# Reading Mutations at a Nanobody Interface with the ATP Synthase Epsilon Chain

The target is the epsilon chain of ATP synthase from a Planctomycetota bacterium, possibly just one domain of it.

Target sequence: MADLRLVLVTPEKTLFDRPVASLQVPLFDGGAGVYPGRAPLVGRLGAGVLRLRGAGGESESYFIDGGFVQVKGPVVSVLTNSAVECGQISRRVAQQQLSAVLAERAALDEEYRSKARRIETARRRLQAAGRE

The site lies mostly on beta strands. Nonpolar residues such as Val7, Val9, Val42, Phe68 and Leu79 sit alongside polar ones such as Arg5, Asp17, Gln70 and Ser77, and a loop supplies Pro11 and Glu12.

The binder is a 118-residue nanobody with binding loops CDR1, CDR2 and CDR3.

Starting sequence: QVQLVESGGGLVQPGGSLRLSCVASGFTSSGTYSNWFRQAPGKEREFVAGVFSIENAKYYADSVKGRFTVSRDDAKNTVYLQMNSLKPEDTGVYYCKRLVLTTGKELWGQGTQVTVSS

Co-folded model of the target and the binder:
């Protein structure tokens, strides 16, 4: 099997289904590479950059927001809440979003935990912005 | 040949309930993401709910959250949509869709009509 096949899905639709040479996925506990011949894997995704490499060496990067990845044979399926090409993320808008989350009030334990997760997502989105 | 068949639609009064079923024939149910969509007259098809076979993760449109429940029965190769507290705006043709992860293929049913009217 020369290539992998990435099926990238949000709850509402399949965003794309295409061949790729390799992937870098943002697992909840750290990034992982996926190459042809990798053993079956089911993993929980964090917020971070999904990086694709094509057979000709081309690279694309998407910021994704949590979800799940499944590797089964040559097929890599990613279900995520959202995916945005990193070049489409406005650094200014990402900074404004981070500032807004930081300014939110949290009074209950679950509100603090939710805010902490949203801060981390916003920070990582800002870090991904402006990568062309 | 693999087909999806929806059933359970009908006419119901506001506040009522219906349970839709989506039976898949011709394959086993492992490794799928299943969705419900609906289409009201004159509108585009919209997402309603979905269930991912891994971790049994469930997703809902905001308009139905708290009222609708999606579920699976793998032994029967069936996905359900329990619709409670129905409103006239829930009227439309309900379609099931299934993404088969091993092939990447999307399968669609023919739809079942749901009408919520007094």
């Amino acid at each position: 099997m020369a290539d992998l096949r990435l099926v990238l899905v949000t709850p509402e639709k399949t965003l794309f289904d295409r061949p790729v040479a390799s992937l870098q996925v943002p697992l909840f506990d750290g990034g992982a590479g996926v190459y042809p011949g990798r053993a079956p894997l089911v993993g929980r995704l964090g917020a971070g950059v999904l990086r694709l490499r094509g057979a000709g060496g081309e690279s694309e990067s998407y910021f994704i927001d949590g979800g799940f990845v499944q590797v089964k044979g040559p097929v890599v399926s990613v279900l995520t809440n959202s995916a945005v090409e990193c070049g489409q993320i406005s650094r200014r808008v990402a900074q404004q979003q981070l500032s807004a989350v930081l300014a939110e009030r949290a009074a209950l334990d679950e509100e603090y935990r939710s805010k902490a997760r949203r801060i981390e997502t916003a920070r990582r989105r800002l870090q991904a912005a402006g990568r062309e | 040949q693999v087909q999806l068949v929806e059933s359970g639609g009908g006419l119901v009064q506001p506040g009522g309930s219906l349970r839709l079923s989506c039976v898949a024939s011709g394959f086993t149910s492992s490794g799928t993401y299943s969705n419900w969509f609906r289409q009201a007259p004159g509108k585009e098809r919209e997402f309603v709910a979905g269930v991912f076979s891994i971790e049994n993760a469930k997703y809902y449109a905001d308009s139905v959250k708290g009222r609708f429940t999606v579920s699976r029965d793998d032994a029967k190769n069936t996905v359900y949509l329990q619709m409670n507290s129905l409103k006239p705006e829930d009227t439309g043709v309900y379609y099931c869709k299934r993404l088969v992860l091993t092939t990447g293929k999307e399968l669609w049913g023919q739809g079942t009509q749901v009408t919520v009217s007094s």

Numbering runs sequentially along each chain and follows no antibody scheme. All structures and binding effects here are computed, and none is measured. Each mutant is built on and compared with the reference, the best design so far, initially the starting sequence.

## Mutant 1

In the binder, Phe52 rests on target Phe68 and Leu79, Tyr59 on Pro11 and Leu79, Thr102 grazes Lys72 and Val75, and Glu106 hydrogen-bonds to Thr14. If we changed phenylalanine 52 to tyrosine, tyrosine 59 to phenylalanine, threonine 102 to isoleucine and glutamate 106 to lysine, would binding suffer?

Yes, predicted binding suffers. No reliable complex emerges, so contacts cannot show which mutation is responsible.

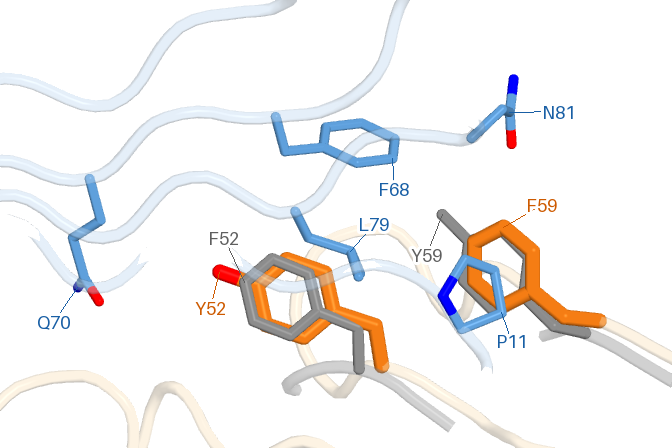
Tyrosine 59 to phenylalanine and phenylalanine 52 to tyrosine, old side chains gray and new orange, with target Pro11, Phe68 and Leu79 in blue. Dashes in these pictures mark polar contacts in a single prediction; the text follows the consensus of the predictions, so the two can differ.

## Mutant 2

Gly104 in CDR3 only brushes target Arg5, Val7 and Asp17. Could glycine 104 to aspartate weaken the interaction?

Yes, it is expected to weaken it greatly. The binder's placement becomes uncertain, but repulsion between the new carboxylate and target Asp17 is a plausible cause.

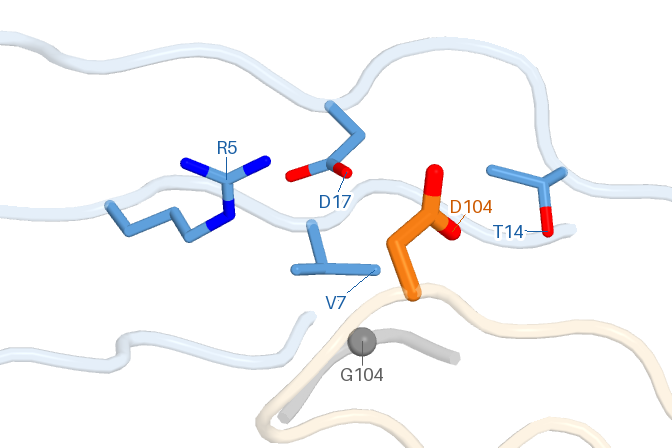
Glycine 104 to aspartate, with target Arg5, Val7 and Asp17.

## Mutant 3

This mutant changes tyrosine 33 to glutamate, tyrosine 59 to phenylalanine, leucine 99 to isoleucine and glutamate 106 to asparagine. CDR1's Tyr33 covers target Val9, Pro11 and Leu79 and hydrogen-bonds to the Pro11 backbone. Binder Tyr59 meets Pro11 and Leu79, Leu99 meets Val9, and Glu106 bonds to Thr14. Does the mutant bind more poorly, as a colleague thinks?

Yes, far more poorly by prediction, with no dependable structure. A charge replacing the ring on nonpolar surface may be costly, though that mutation is not isolated.

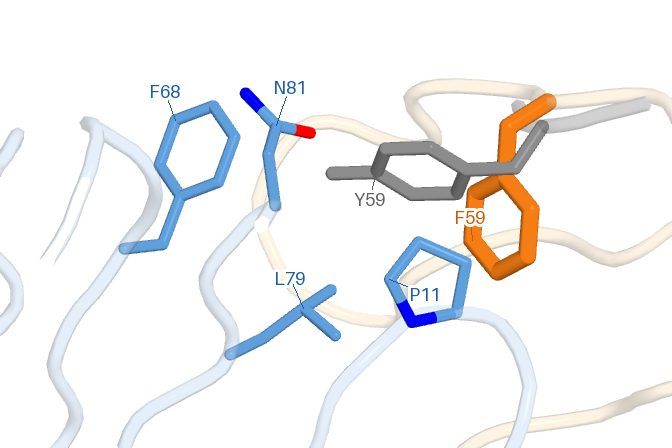
Tyrosine 59 to phenylalanine, overlaid on the earlier design's pose, with target Pro11, Phe68 and Leu79.

## Mutant 4

Binder Gly104 offers target Arg5, Val7 and Asp17 only glancing contact. If we changed glycine 104 to serine, would binding suffer?

No, predicted binding improves, and this becomes the reference. Ser104 nestles against target Asp17 and hydrogen-bonds to it, while the bonds from binder Thr103 to Arg5 and Glu106 to Thr14 disappear. A small hydroxyl donor probably suits this acidic neighbor where another acid does not.

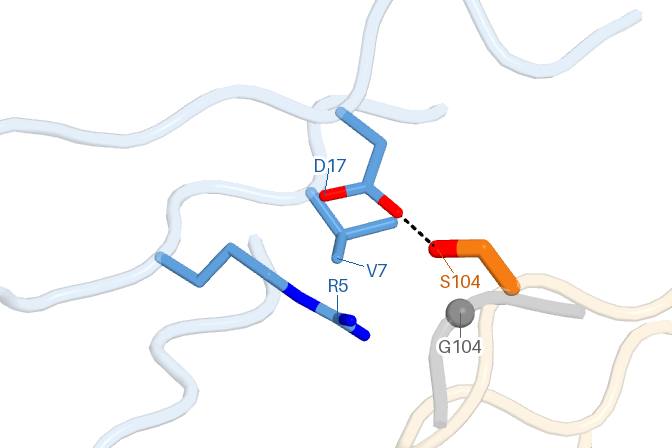
Glycine 104 to serine, with target Arg5, Val7 and Asp17.

## Mutant 5

Binder Gly31 has no lasting contact, Ile54 touches target Val42 and Gln70, Glu55 leans on Phe68, and Ser104 bonds to Asp17. Could glycine 31 to glutamate, isoleucine 54 to leucine, glutamate 55 to leucine and serine 104 to glycine weaken the interaction?

Yes, modelled binding falls sharply. Glu31 gains a hydrogen bond to target Gln70 and a salt bridge with Lys72, Leu55 keeps Phe68, and the earlier bonds to Arg5 and Thr14 return. However, Leu54 loses Gln70, binder Phe52 loses Phe68, and the Asp17 bond vanishes. Removing the helpful serine probably explains part of the fall.

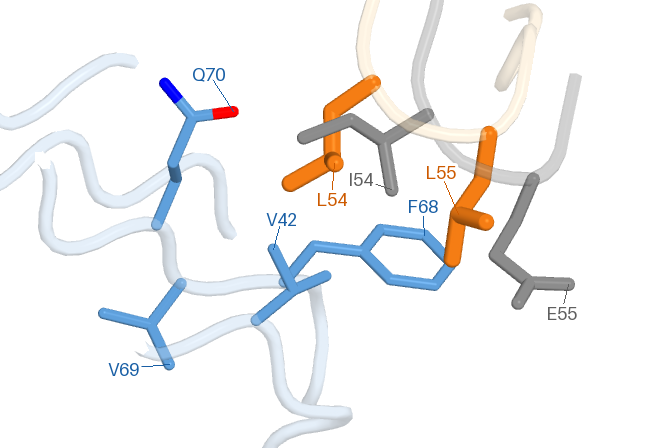
Isoleucine 54 to leucine and glutamate 55 to leucine, with target Val42, Phe68 and Gln70.

## Mutant 6

Phe52 in CDR2 lies against target Phe68 and Leu79. A colleague expects phenylalanine 52 to tryptophan to reduce binding. Does it?

No, computed binding is comparable, and the reference stays. Trp52 touches the same residues, suggesting that the larger ring fits but adds little here.

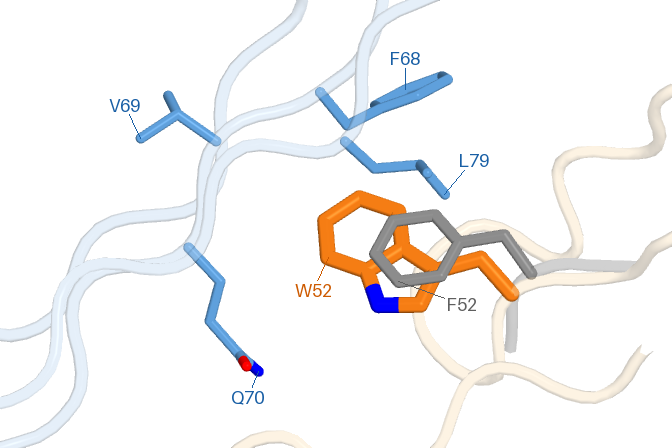
Phenylalanine 52 to tryptophan, with target Phe68, Gln70 and Leu79.

## Mutant 7

Thr102 in CDR3 skims target Lys72 and Val75. If we changed threonine 102 to glutamate, would binding suffer?

No, it is predicted to hold steady, and the mutation is not kept. Glu102 merely grazes Val75 and forms no salt bridge with Lys72, so the side chain seems peripheral.

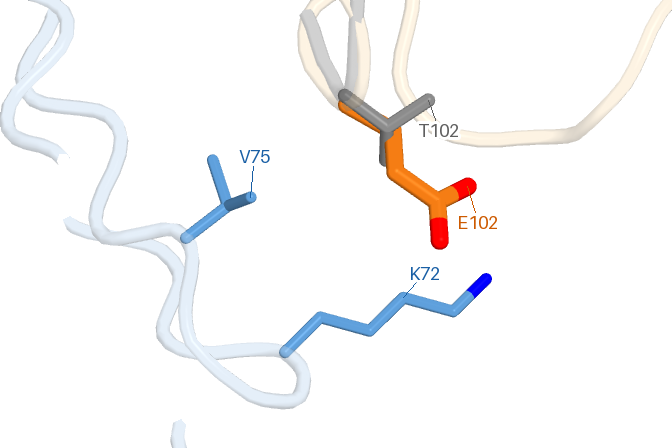
Threonine 102 to glutamate, with target Lys72 and Val75.

## Mutant 8

Glu55 in CDR2 leans on target Phe68. Could glutamate 55 to methionine weaken the interaction?

Unlikely, as modelled binding stays similar, and the reference is unchanged. Met55 reaches Val42 as well as Phe68. A flexible nonpolar chain matches those partners, but the added contact apparently counts for little alone.

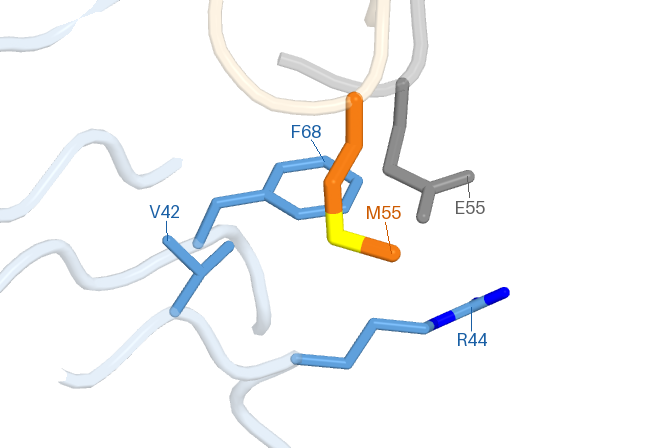
Glutamate 55 to methionine, with target Val42, Arg44 and Phe68.

## Mutant 9

In CDR3, Leu99 meets target Val9 and Leu101 meets Ser77, while Thr102 skims Lys72 and Val75 and Thr103 skims Asp17. Is it true that leucine 99 to phenylalanine, leucine 101 to threonine, threonine 102 to glutamate and threonine 103 to aspartate together impair binding?

Yes, the predicted loss is large, and no trustworthy arrangement is found. Glu102 is neutral alone, so suspicion falls on the others, perhaps lost nonpolar bulk at 101 or an acid near target Asp17.

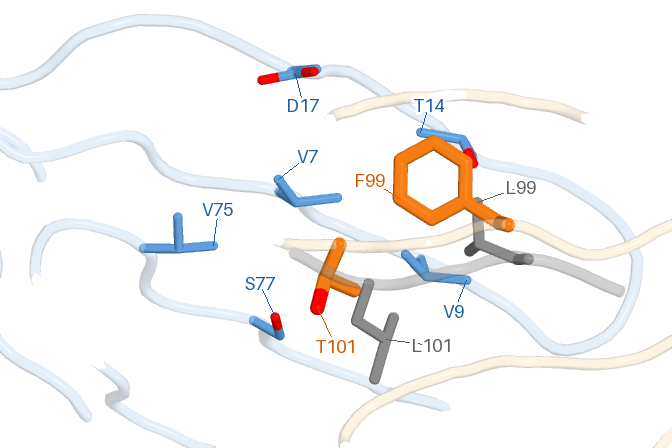
Leucine 101 to threonine and leucine 99 to phenylalanine, with target Val7, Val9 and Ser77.

## Mutant 10

Binder Ile54 contacts target Val42 and Gln70, Tyr59 contacts Pro11 and Leu79, Leu101 meets Ser77, and Thr102 brushes Lys72 and Val75. If we changed isoleucine 54 to leucine, tyrosine 59 to histidine, leucine 101 to alanine and threonine 102 to isoleucine, would binding suffer?

Yes, computed binding suffers badly. The complex is too uncertain to read, although smaller side chains at 59 and 101 may leave target surface uncovered.

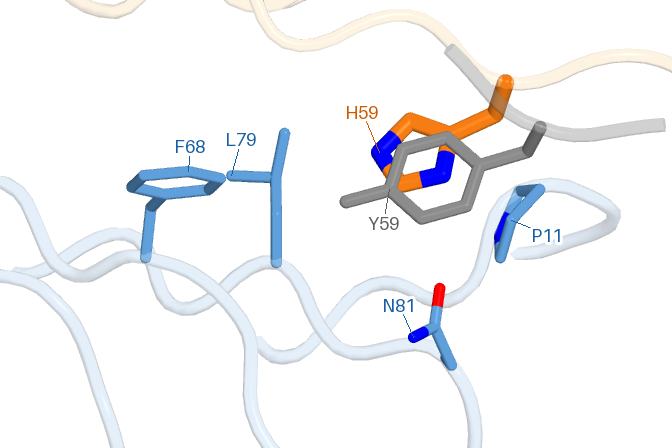
Tyrosine 59 to histidine, with target Pro11, Phe68 and Leu79.

## Mutant 11

Thr103 in CDR3 hardly reaches target Asp17. Could threonine 103 to glutamine weaken the interaction?

Yes, weakening is predicted. Gln103 finds no stable partner, yet binder Thr102 settles against target Lys72 and Glu106 regains its bond to Thr14. These contacts do not explain the loss. Threonine's branched side chain may help shape the loop.

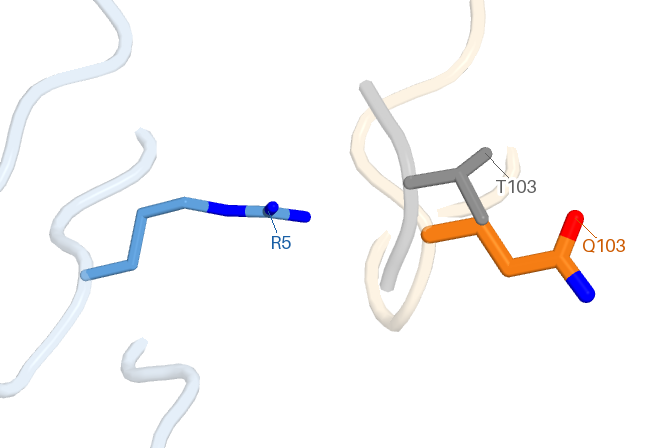
Threonine 103 to glutamine, with target Arg5.

## Mutant 12

Binder Phe52 touches target Phe68 and Leu79, Glu55 touches Phe68, Tyr59 touches Pro11 and Leu79, and Leu101 touches Ser77. A colleague thinks that phenylalanine 52 to tryptophan, glutamate 55 to methionine, tyrosine 59 to phenylalanine and leucine 101 to phenylalanine give poorer binding. Is that so?

No, predicted binding is far stronger, and all four mutations join Ser104 in the new reference. Each position keeps its partners: Trp52 adds target Gln70 and Ser77, Met55 adds Val42, Phe59 adds Phe68, and Phe101 adds Val7 and Val9. Binder Tyr33 gives up Val9.

Broader nonpolar coverage of the strands is the likely reason. Trp52 and Met55 are each neutral alone, so the gain may come from Phe59, Phe101 or the combination.

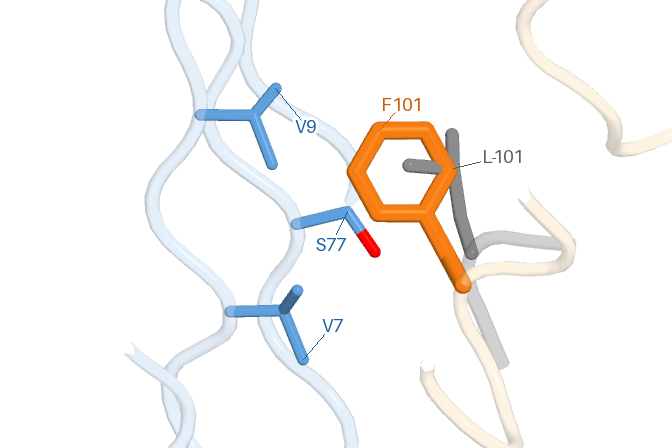
Leucine 101 to phenylalanine, with target Val7, Val9 and Ser77.

## Mutant 13

Binder Tyr33 and Phe59 share target Pro11 and Leu79, and Phe59 also meets Phe68. Ile54 contacts target Val42 and Gln70, and Thr103 grazes Arg5. If we changed tyrosine 33 to glutamine, isoleucine 54 to asparagine, phenylalanine 59 to isoleucine and threonine 103 to isoleucine, would binding suffer?

Yes, it is expected to suffer severely. The binder cannot be placed reliably. Losing both rings around Pro11 is a plausible cause, but no mutation can be singled out.

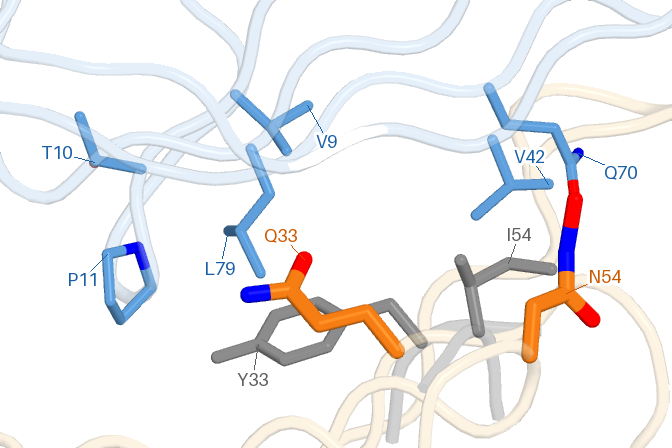
Tyrosine 33 to glutamine and isoleucine 54 to asparagine, with target Pro11, Val42, Gln70 and Leu79.

## Mutant 14

Binder Thr102 now hydrogen-bonds through its backbone to target Arg5. Could threonine 102 to glutamate weaken the interaction in this setting?

Unlikely, since computed binding stays similar, and the reference keeps threonine. Glu102 makes the same backbone bond, which presumably depends little on the side chain.

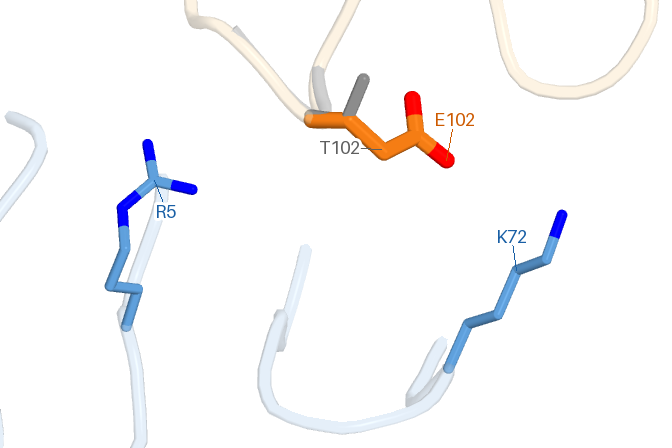
Threonine 102 to glutamate, with target Arg5 and Lys72.

## Mutant 15

Gly31 in CDR1 has no persistent target partner. Does glycine 31 to asparagine reduce binding, as a colleague suspects?

No, modelled binding is stronger, and this becomes the reference. Asn31 hydrogen-bonds to target Gln70 and Ser77, and binder Trp52 gains contact with Val69. An amide can both donate and accept hydrogen bonds, which probably suits these uncharged polar partners.

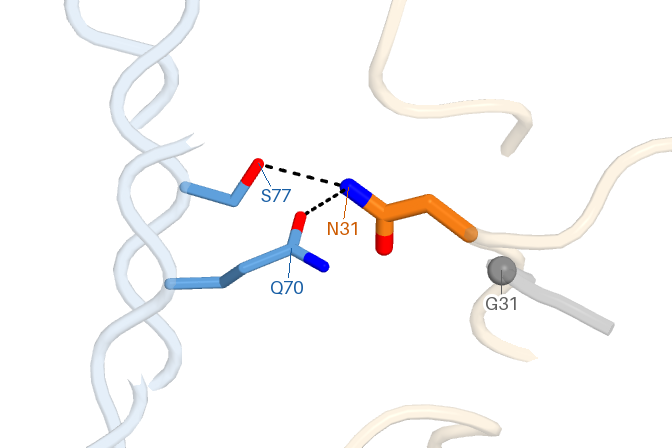
Glycine 31 to asparagine, with target Gln70 and Ser77.

## Mutant 16

Binder Phe59 covers target Pro11, Phe68 and Leu79, Leu99 meets Val9, Phe101 covers Val7, Val9 and Ser77, and Ser104 hydrogen-bonds to Arg5 and Asp17. If we changed phenylalanine 59 to asparagine, leucine 99 to isoleucine, phenylalanine 101 to histidine and serine 104 to glycine, would binding suffer?

Yes, predicted binding drops steeply, leaving no credible geometry. Polar replacements probably fit the nonpolar surface poorly, and glycine lacks the serine's hydroxyl.

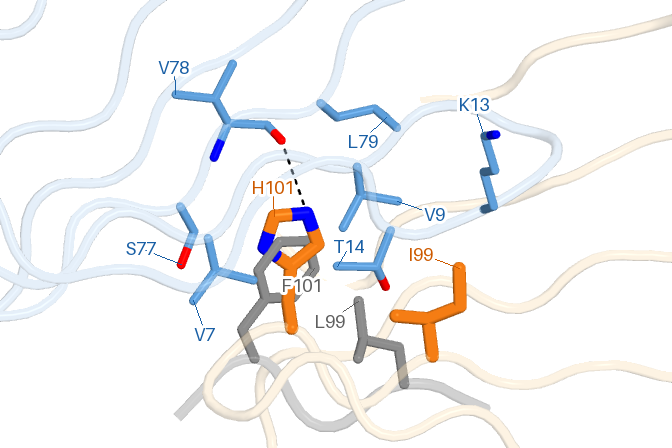
Phenylalanine 101 to histidine and leucine 99 to isoleucine, with target Val7, Val9 and Ser77.

## Mutant 17

Binder Tyr33 bonds to the target's Pro11 backbone and covers Pro11 and Leu79. Leu99 meets target Val9, Thr102 bonds to Arg5, and Thr103 grazes it. Could tyrosine 33 to threonine, leucine 99 to phenylalanine, threonine 102 to serine and threonine 103 to aspartate weaken the interaction?

Yes, it is expected to weaken. Thr33 retains only Leu79, Phe99 adds Val7, and positions 102 and 103 keep their contacts. Binder Phe59 gains target Asn81 and Lys97 bonds to the Glu12 backbone, while Ser104 sits less snugly on Asp17 and Glu106 loses its Thr14 bond. Releasing Pro11 at position 33 may outweigh the gains.

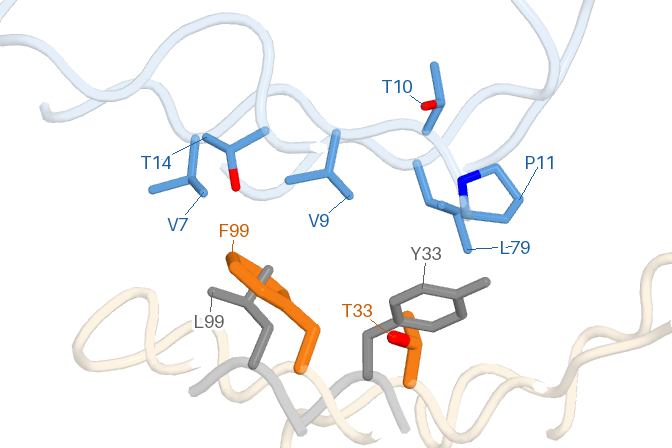
Tyrosine 33 to threonine and leucine 99 to phenylalanine, with target Val7, Val9, Pro11 and Leu79.

## Mutant 18

Binder Tyr33 holds target Pro11 and Leu79, Ile54 meets Val42 and Gln70, Phe101 covers Val7, Val9 and Ser77, and Ser104 bonds to Arg5 and Asp17. Is it true that tyrosine 33 to valine, isoleucine 54 to histidine, phenylalanine 101 to serine and serine 104 to tryptophan give poorer binding?

Yes, much poorer by prediction. Without a dependable structure, lost aromatic contact and crowding at 104 are only candidate explanations.

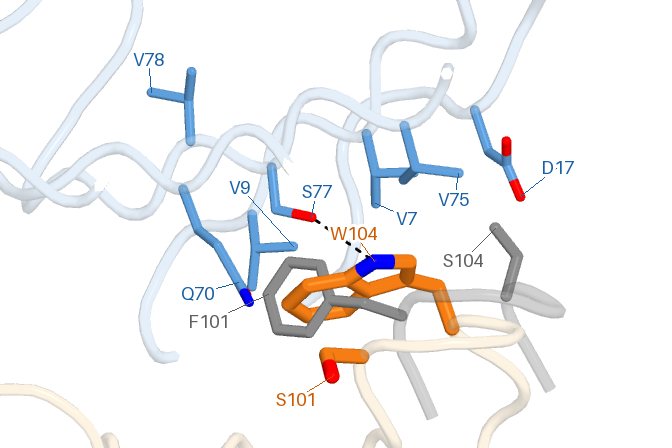
Serine 104 to tryptophan and phenylalanine 101 to serine, with target Val7, Val9, Asp17 and Ser77.

## What this target wants from a binder

The best design is mutant 15, predicted to bind far better than the start, with a confidently modelled interface. It carries Asn31, Trp52, Met55, Phe59, Phe101 and Ser104.

Final sequence: QVQLVESGGGLVQPGGSLRLSCVASGFTSSNTYSNWFRQAPGKEREFVAGVWSIMNAKFYADSVKGRFTVSRDDAKNTVYLQMNSLKPEDTGVYYCKRLVFTTSKELWGQGTQVTVSS

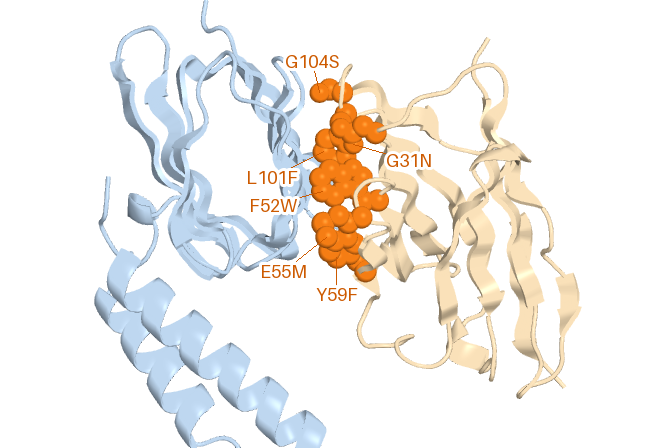
The final complex, target pale blue and binder pale orange, with side chains that differ from the start as orange spheres.

The predictions favor broad aromatic and nonpolar coverage. Binder Tyr33 and Phe59 cover target Pro11 and Leu79, Trp52 spans Phe68 through Gln70 along with Ser77 and Leu79, and Phe101 lies over Val7 and Val9. Binder Ile54 and Met55 extend this surface to target Val42, and Leu99 adds contact with Val9. The large gain belongs to Trp52, Met55, Phe59 and Phe101 as a set. Binder Asn35, Phe37 and Phe47 also engage the target's Pro11 and Glu12 loop, but are never varied.

The predictions also favor small, neutral hydrogen-bonding side chains, each supported by a single mutation: asparagine at 31 for target Gln70 and Ser77, and serine at 104 for Asp17 and Arg5. Position 102 accepts either threonine or glutamate.

They disfavor aspartate at 104 and glutamine at 103. Every mutant that replaces Tyr33 or Ile54, or puts a smaller or more polar residue at 59 or 101, also fares worse, although those mutations always come with others. New contacts alone, even a salt bridge, do not guarantee better predicted binding.